# Mutations in a minibinder against a FeoA-like domain

The binder covers a patch of strands, loops and short stretches of helix on a bacterial ferrous iron transporter FeoA-like domain-containing protein. Nonpolar and aromatic side chains line this surface, with charged ones around them. All structures and effects described here are computed, and none comes from a binding measurement.

Target: MHNREDIIPLAELRAGQKARVIYTSVYGRGLLQHLADMGISEGSEIEVIAPGRPGPFLIEIKNTSLAIGQGIANKIMVDQKV

Starting binder, 77 residues: SEEELEEGSIPIDPPMLRELKQKFLKLGRVIRRHLEEEKRPFTMESLKRILRRAARALRISKKHTEEIVAFVERELQ

Predicted starting complex, target first:
Amino acid sequence: MHNREDIIPLAELRAGQKARVIYTSVYGRGLLQHLADMGISEGSEIEVIAPGRPGPFLIEIKNTSLAIGQGIANKIMVDQKV
Amino acid sequence: SEEELEEGSIPIDPPMLRELKQKFLKLGRVIRRHLEEEKRPFTMESLKRILRRAARALRISKKHTEEIVAFVERELQ
């Protein structure tokens, strides 16, 4: 209800919500490459499967399920208006 | 005094604050360009809300968040 901003951190999406990645502000080139190898880059469409309570943040991208840490999910900015 | 740091926030020294300012400036430029390409309205107030939300997600203290946001606003004006 109060989640009116269309551009938010990925970690703030709820289960079943979809968004498009617009920016990855991760630190270190190795981590950026790792995300890209998993298909997480600017323009990627994602769906949240489980926000992790407890446990990692689970997403779907290109029909692949990925588990990412909450810290990484906090560093990915997405646009919900897609 | 270090006890003035917000509970649960990350410690930030001057070199790190400088780096964060540059990263948030880049984020601000990316957001502005994205909205312009989508033909959606851009306002400085909406950008500042988005940046504050991003800073909170990174556990940046309110004090440092406002310094970062002010820096980005100055650079984009």
């Amino acid at each position: 209800m109060h989640n009116r901003e269309d551009i938010i951190p990925l970690a703030e999406l709820r289960a079943g919500q979809k968004a498009r990645v617009i920016y990855t502000s991760v630190y270190g080139r190795g981590l950026l490459q790792h995300l890209a190898d998993m298909g997480i880059s600017e323009g990627s469409e994602i769906e949240v499967i489980a926000p992790g309570r407890p446990g990692p943040f689970l997403i779907e991208i290109k029909n692949t399920s990925l588990a990412i840490g909450q810290g990484i999910a906090n560093k990915i900015m997405v646009d919900q208006k897609v | 005094s270090e006890e003035e740091l917000e509970e649960g926030s990350i410690p930030i020294d001057p070199p790190m604050l400088r780096e964060l300012k540059q990263k948030f400036l880049k984020l601000g430029r990316v957001i502005r360009r994205h909205l312009e390409e989508e033909k959606r309205p851009f306002t400085m107030e909406s950008l500042k809300r988005i940046l504050r939300r991003a800073a909170r997600a990174l556990r940046i203290s309110k004090k440092h968040t406002e310094e970062i946001v002010a820096f980005v606003e100055r650079e984009l004006q």

The binder meets the target through helix 2, helix 3 and the loop between them. Each trial mutates the working design, the best one so far, and is compared with it.

## Trial 1: L58Y

L58Y in the binder's helix 3 is likely on par with the working design. Leu58 packs against target Lys75. Tyrosine keeps that contact and adds a hydrogen bond to target Ser25, so the site appears to accept a larger ring without rewarding it. Leu58 stays.

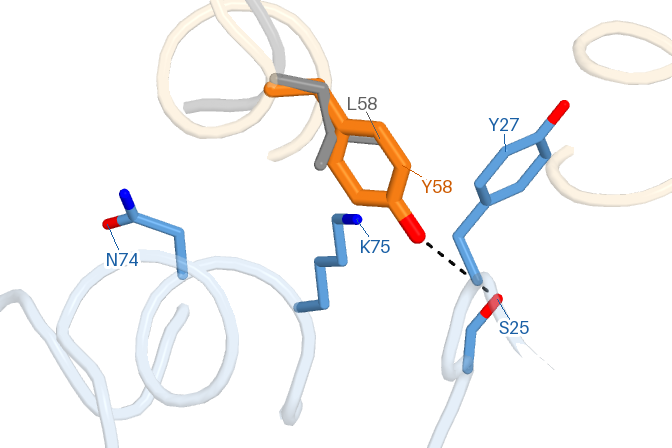
L58Y beside target Ser25, Tyr27, Asn74 and Lys75, with the old side chain gray, the new one orange and target residues blue. Each close-up shows one of several predicted models, with close polar atoms joined by dashes; the discussion ignores those that don't recur across predictions.

## Trial 2: A54G

The A54G variant shows essentially unchanged predicted binding. Ala54 in helix 3 rests on target Met77, whereas glycine only grazes Met77 and Pro9. The methyl group seems to contribute little, and the mutation is not kept.

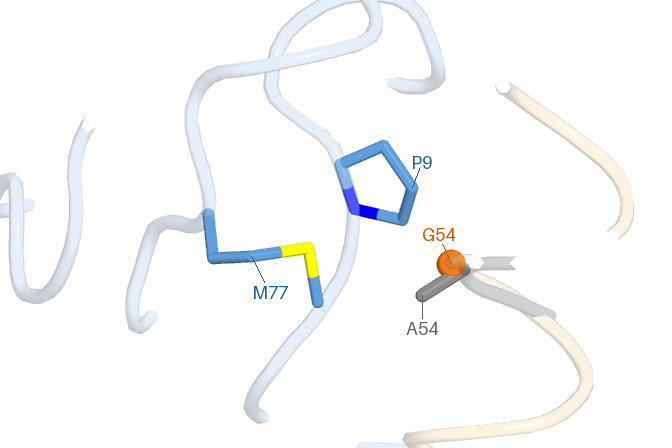
A54G with target Pro9 and Met77.

## Trial 3: I31Y

Computed against the working design, I31Y is strongly negative for binding. Ile31 in helix 2 packs on target Ile7, a pairing of two aliphatic side chains. With tyrosine the binder has no reliable placement, so new contacts cannot be read. The bulky, polar-tipped ring may not fit.

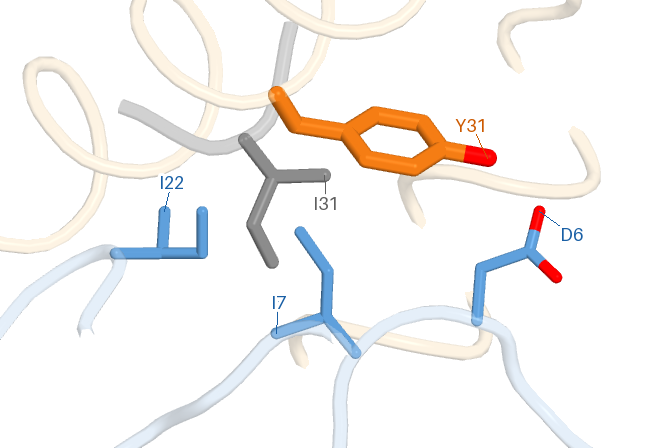
I31Y with target Asp6, Ile7 and Ile22.

## Trial 4: L27Y

Versus the working design, the L27Y variant is predicted to be a far weaker binder. Leu27 in helix 2 lies against target Tyr23 and Met77, and the mutant's docking is uncertain. One possible cause is a hydroxyl forced into a largely nonpolar site.

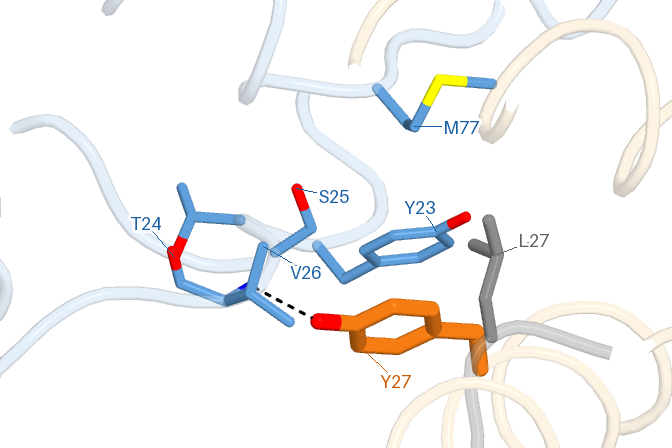
L27Y with target Tyr23, Ser25, Val26 and Met77.

## Trial 5: R40L

The modelled grip of the R40L variant loosens sharply. Arg40, in the connecting loop, forms salt bridges with target Asp6 and Asp79 and packs against Lys81 despite their like charges. Leucine cannot pair with either acid, which may explain why no dependable binding arrangement emerges.

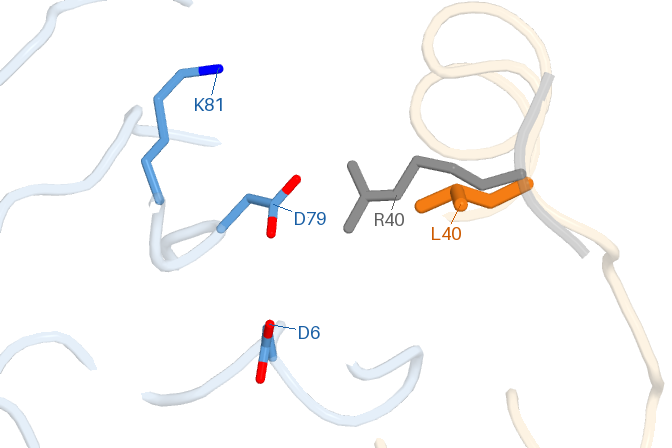
R40L with target Asp6, Asp79 and Lys81.

## Trial 6: K23L and L27H

K23L with L27H, both in helix 2, likely makes a poorer binder. Lys23 packs on target Tyr27, while leucine only brushes it and Val26. His27 keeps target Tyr23 but trades Met77 for Ser25. Binder Ile31 shifts from Ile7 to Tyr23, and Leu58 picks up Ser25.

A polar ring may suit position 27 poorly, but neither mutation is tested alone. Both are dropped.

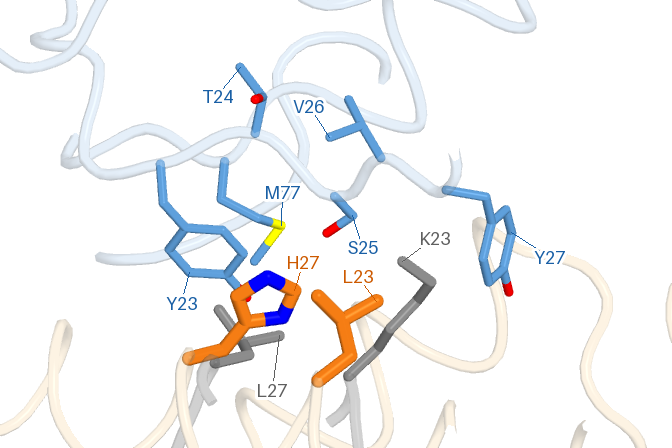
K23L and L27H with target Tyr23, Ser25, Val26, Tyr27 and Met77.

## Trial 7: E36K and P41E

The variant carrying E36K and P41E shows improved predicted binding. Neither position 36 in helix 2 nor position 41 in the loop has a lasting target contact before or after, so contacts do not explain the gain. The pair might alter the loop that presents binder Arg40, though their separate roles are unknown. Both enter the working design.

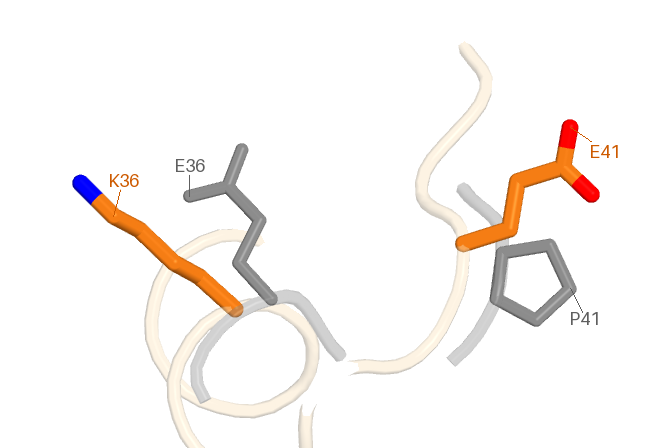
E36K and P41E, with no target residue near enough to draw.

## Trial 8: K23D

Computed against this updated design, K23D is positive for binding. Here Lys23 hydrogen-bonds to the backbone of target Val26 and packs on Val26 and Tyr27. Asp23 keeps the Val26 packing and makes a backbone hydrogen bond with target Tyr23. Binder Glu19 also gains packing on Tyr27 and a salt bridge to Arg29.

A shorter, acidic side chain may let helix 2 settle better against this arginine-bearing target loop. K23D is carried forward.

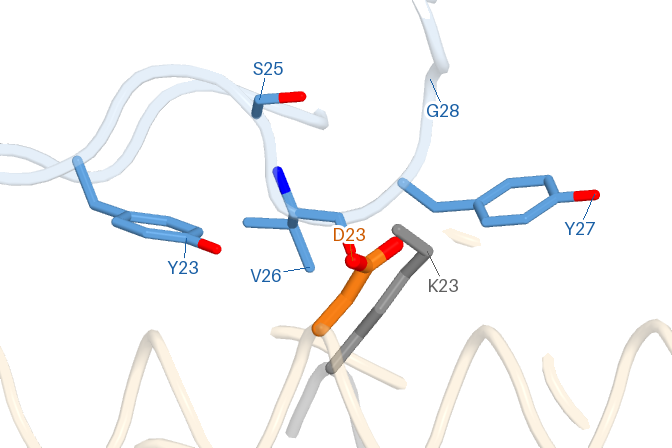
K23D with target Tyr23, Ser25, Val26 and Tyr27.

## Trial 9: E38Q

Versus the working design, the E38Q variant is expected to bind equally well. Glu38 in helix 2 has no persistent target contact, and glutamine just reaches target Lys81. Charge seems unimportant at this edge, and Glu38 stays.

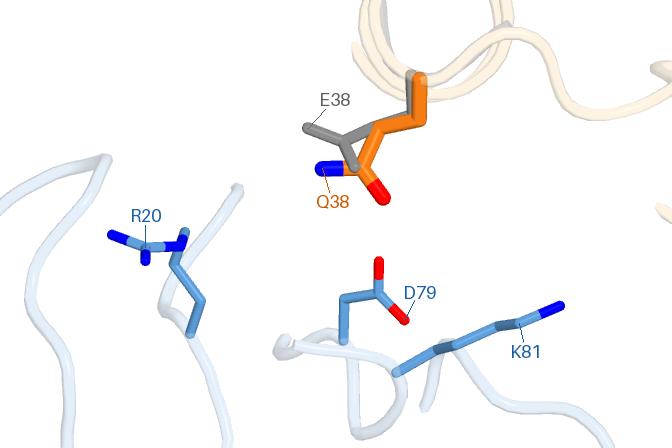
E38Q with target Arg20, Asp79 and Lys81.

## Trial 10: R49F

The predicted grip of the R49F variant neither tightens nor loosens. Arg49 in helix 3 forms a salt bridge with target Glu5, while phenylalanine packs on Arg4 instead. Binder Leu35, Arg40 and Glu41 gain contacts with target Asn3, and Glu19 loses its bridge to Arg29. These exchanges may cancel, and the mutation is not kept.

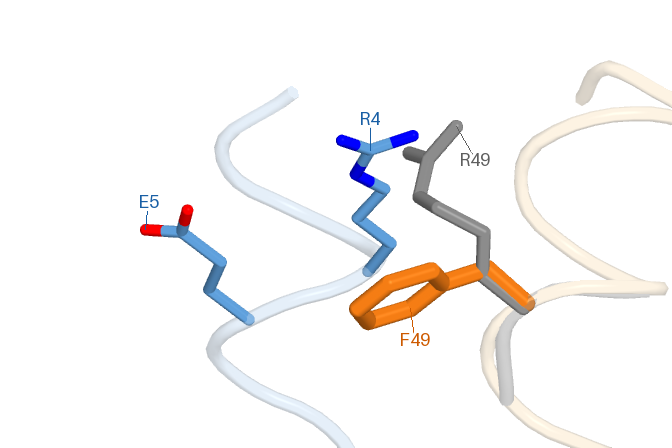
R49F with target Arg4 and Glu5.

## Trial 11: R33W

R33W in helix 2 likely binds on a par with the working design. The salt bridge from Arg33 to target Glu42 disappears, and tryptophan finds no stable partner, while binder Asp23 gains packing on target Tyr27. The bridge looks dispensable, but with no gain, Arg33 remains.

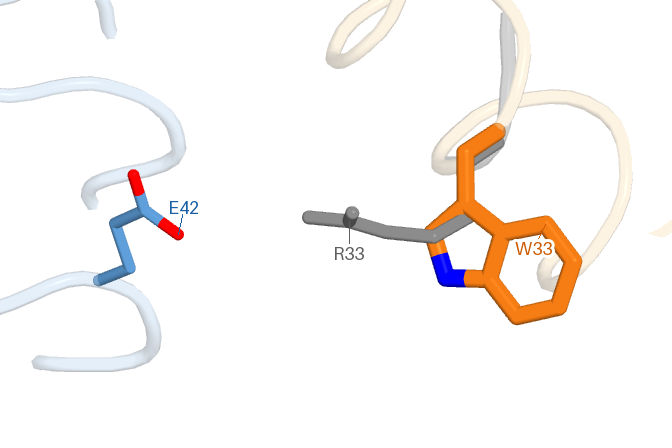
R33W with target Glu42.

## Trial 12: F24S

The F24S variant shows about the same modelled binding. Phe24 in helix 2 packs on target Val26, a contact that serine lacks. Binder Asp23 adds packing and a hydrogen bond with Tyr23, Ala57 gains a backbone hydrogen bond with Asn74, and Glu19 leaves Tyr27. The new contacts may offset the missing ring. Phe24 stays.

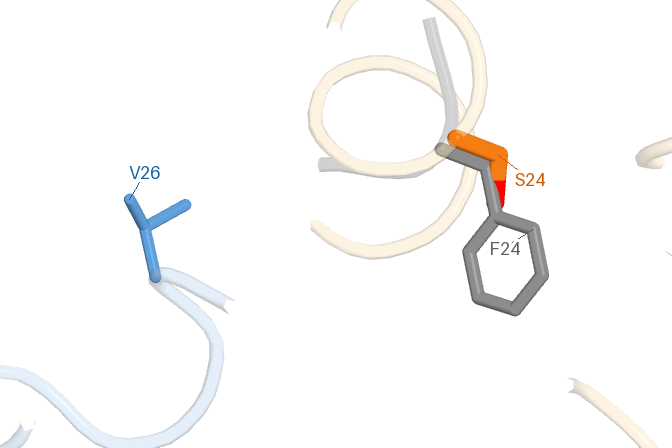
F24S with target Val26.

## Trial 13: R49F and R53Q

Computed against the working design, R49F with R53Q is strongly negative for binding. Phe49 again swaps target Glu5 for Arg4. Arg53 in helix 3 lies across target Ile8, Pro9 and Glu12 and forms a salt bridge with Glu12, whereas glutamine retains only Pro9. Binder Ala57 gains a backbone hydrogen bond with Asn74.

Since R49F alone is neutral, R53Q is the likely cause, at least alongside Phe49. Glutamine lacks both arginine's reach and its charge. The pair is discarded.

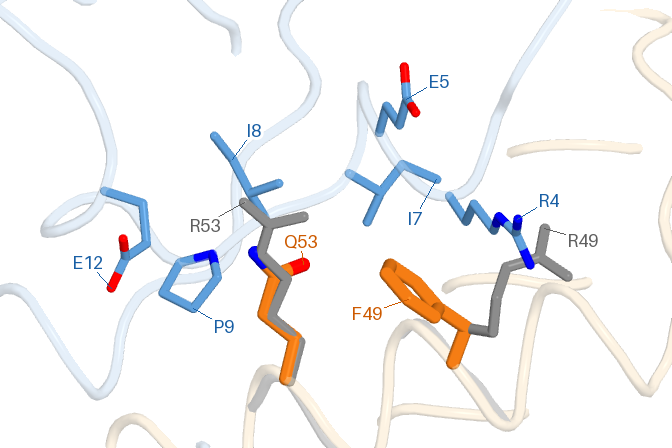
R49F and R53Q with target Arg4, Glu5, Ile8, Pro9 and Glu12.

## Trial 14: L20I

Versus the working design, the L20I variant is probably an equally good binder in the model. Both isomers pack on target Tyr27 from helix 2, suggesting that branching matters little here. Binder Glu19 loses its bridge to Arg29 without evident cost. Leu20 is retained.

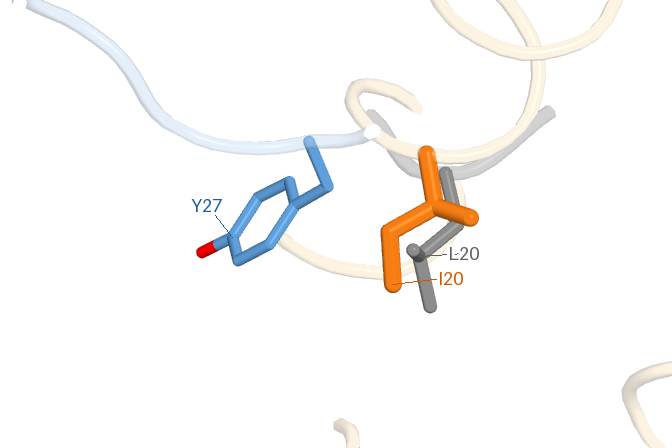
L20I with target Tyr27.

## Trial 15: I31L and R40N

With I31L and R40N, the predicted grip loosens. Leu31 packs on target Ile7 as isoleucine does, but Asn40 loses arginine's contacts with Asp6, Asp79 and Lys81. Binder Lys39 takes over salt bridges to both aspartates, perhaps softening the loss. Together with R40L, this points toward position 40, although I31L is not tested alone. Neither is kept.

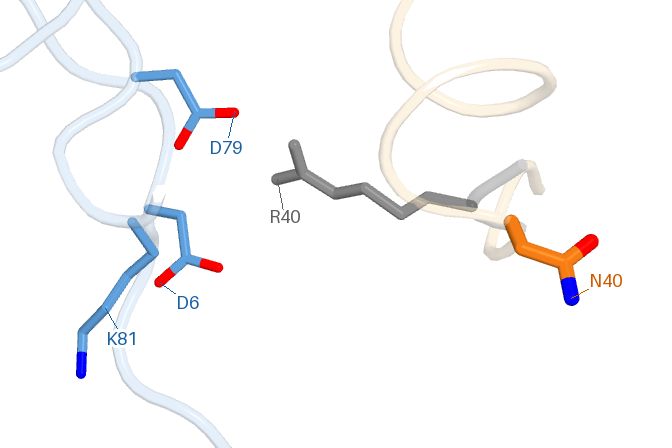
R40N with target Asp6, Asp79 and Lys81.

## Trial 16: L27F

L27F in the binder is likely level with the working design in predicted binding. Phenylalanine packs on target Tyr23 and Met77 just as leucine does, while the contacts of binder Glu19 with Arg29 and Ile31 with Ile7 lapse. Since a ring is tolerated, tyrosine's earlier loss plausibly stems from its hydroxyl, though the working design has changed in between. Leu27 stays.

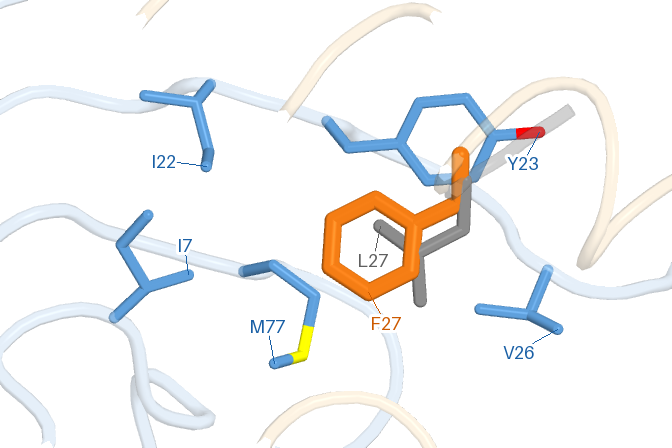
L27F with target Ile7, Tyr23, Val26 and Met77.

## Final design

The best design is the one from trial 8, carrying K23D, E36K and P41E. It is predicted to bind far better than the starting design, with a confidently modelled interface.

Final binder: SEEELEEGSIPIDPPMLRELKQDFLKLGRVIRRHLKEEKREFTMESLKRILRRAARALRISKKHTEEIVAFVERELQ

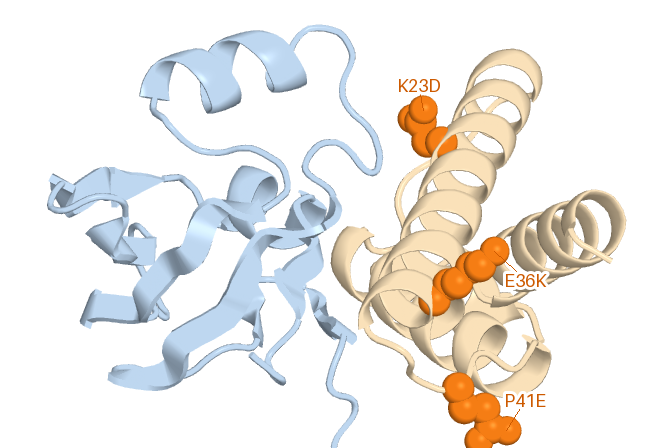
The final complex, with the target pale blue, the binder pale orange and side chains that differ from the start as orange spheres.

## What the target wants

The predictions favor a nonpolar center flanked by two arginines. Binder position 27 needs a hydrophobic side chain, leucine or phenylalanine, against target Tyr23 and Met77. Position 31 suits isoleucine beside Ile7. Binder Arg40 pairs with target Asp6 and Asp79, while Arg53 spans Ile8 and Pro9 and pairs with Glu12.

Beside the target's Val26 loop, aspartate is favored over lysine at binder position 23. Lys36 and Glu41 are favored as a pair despite making no steady contact. The substitutions tried singly at 20, 24, 33, 38, 49, 54 and 58 change little, so an added hydrogen bond or a lost outer salt bridge need not shift predicted binding.

The predictions argue against tyrosine at 27 or 31, against the K23L and L27H pair, and against replacing Arg40 or Arg53 with a shorter, uncharged side chain.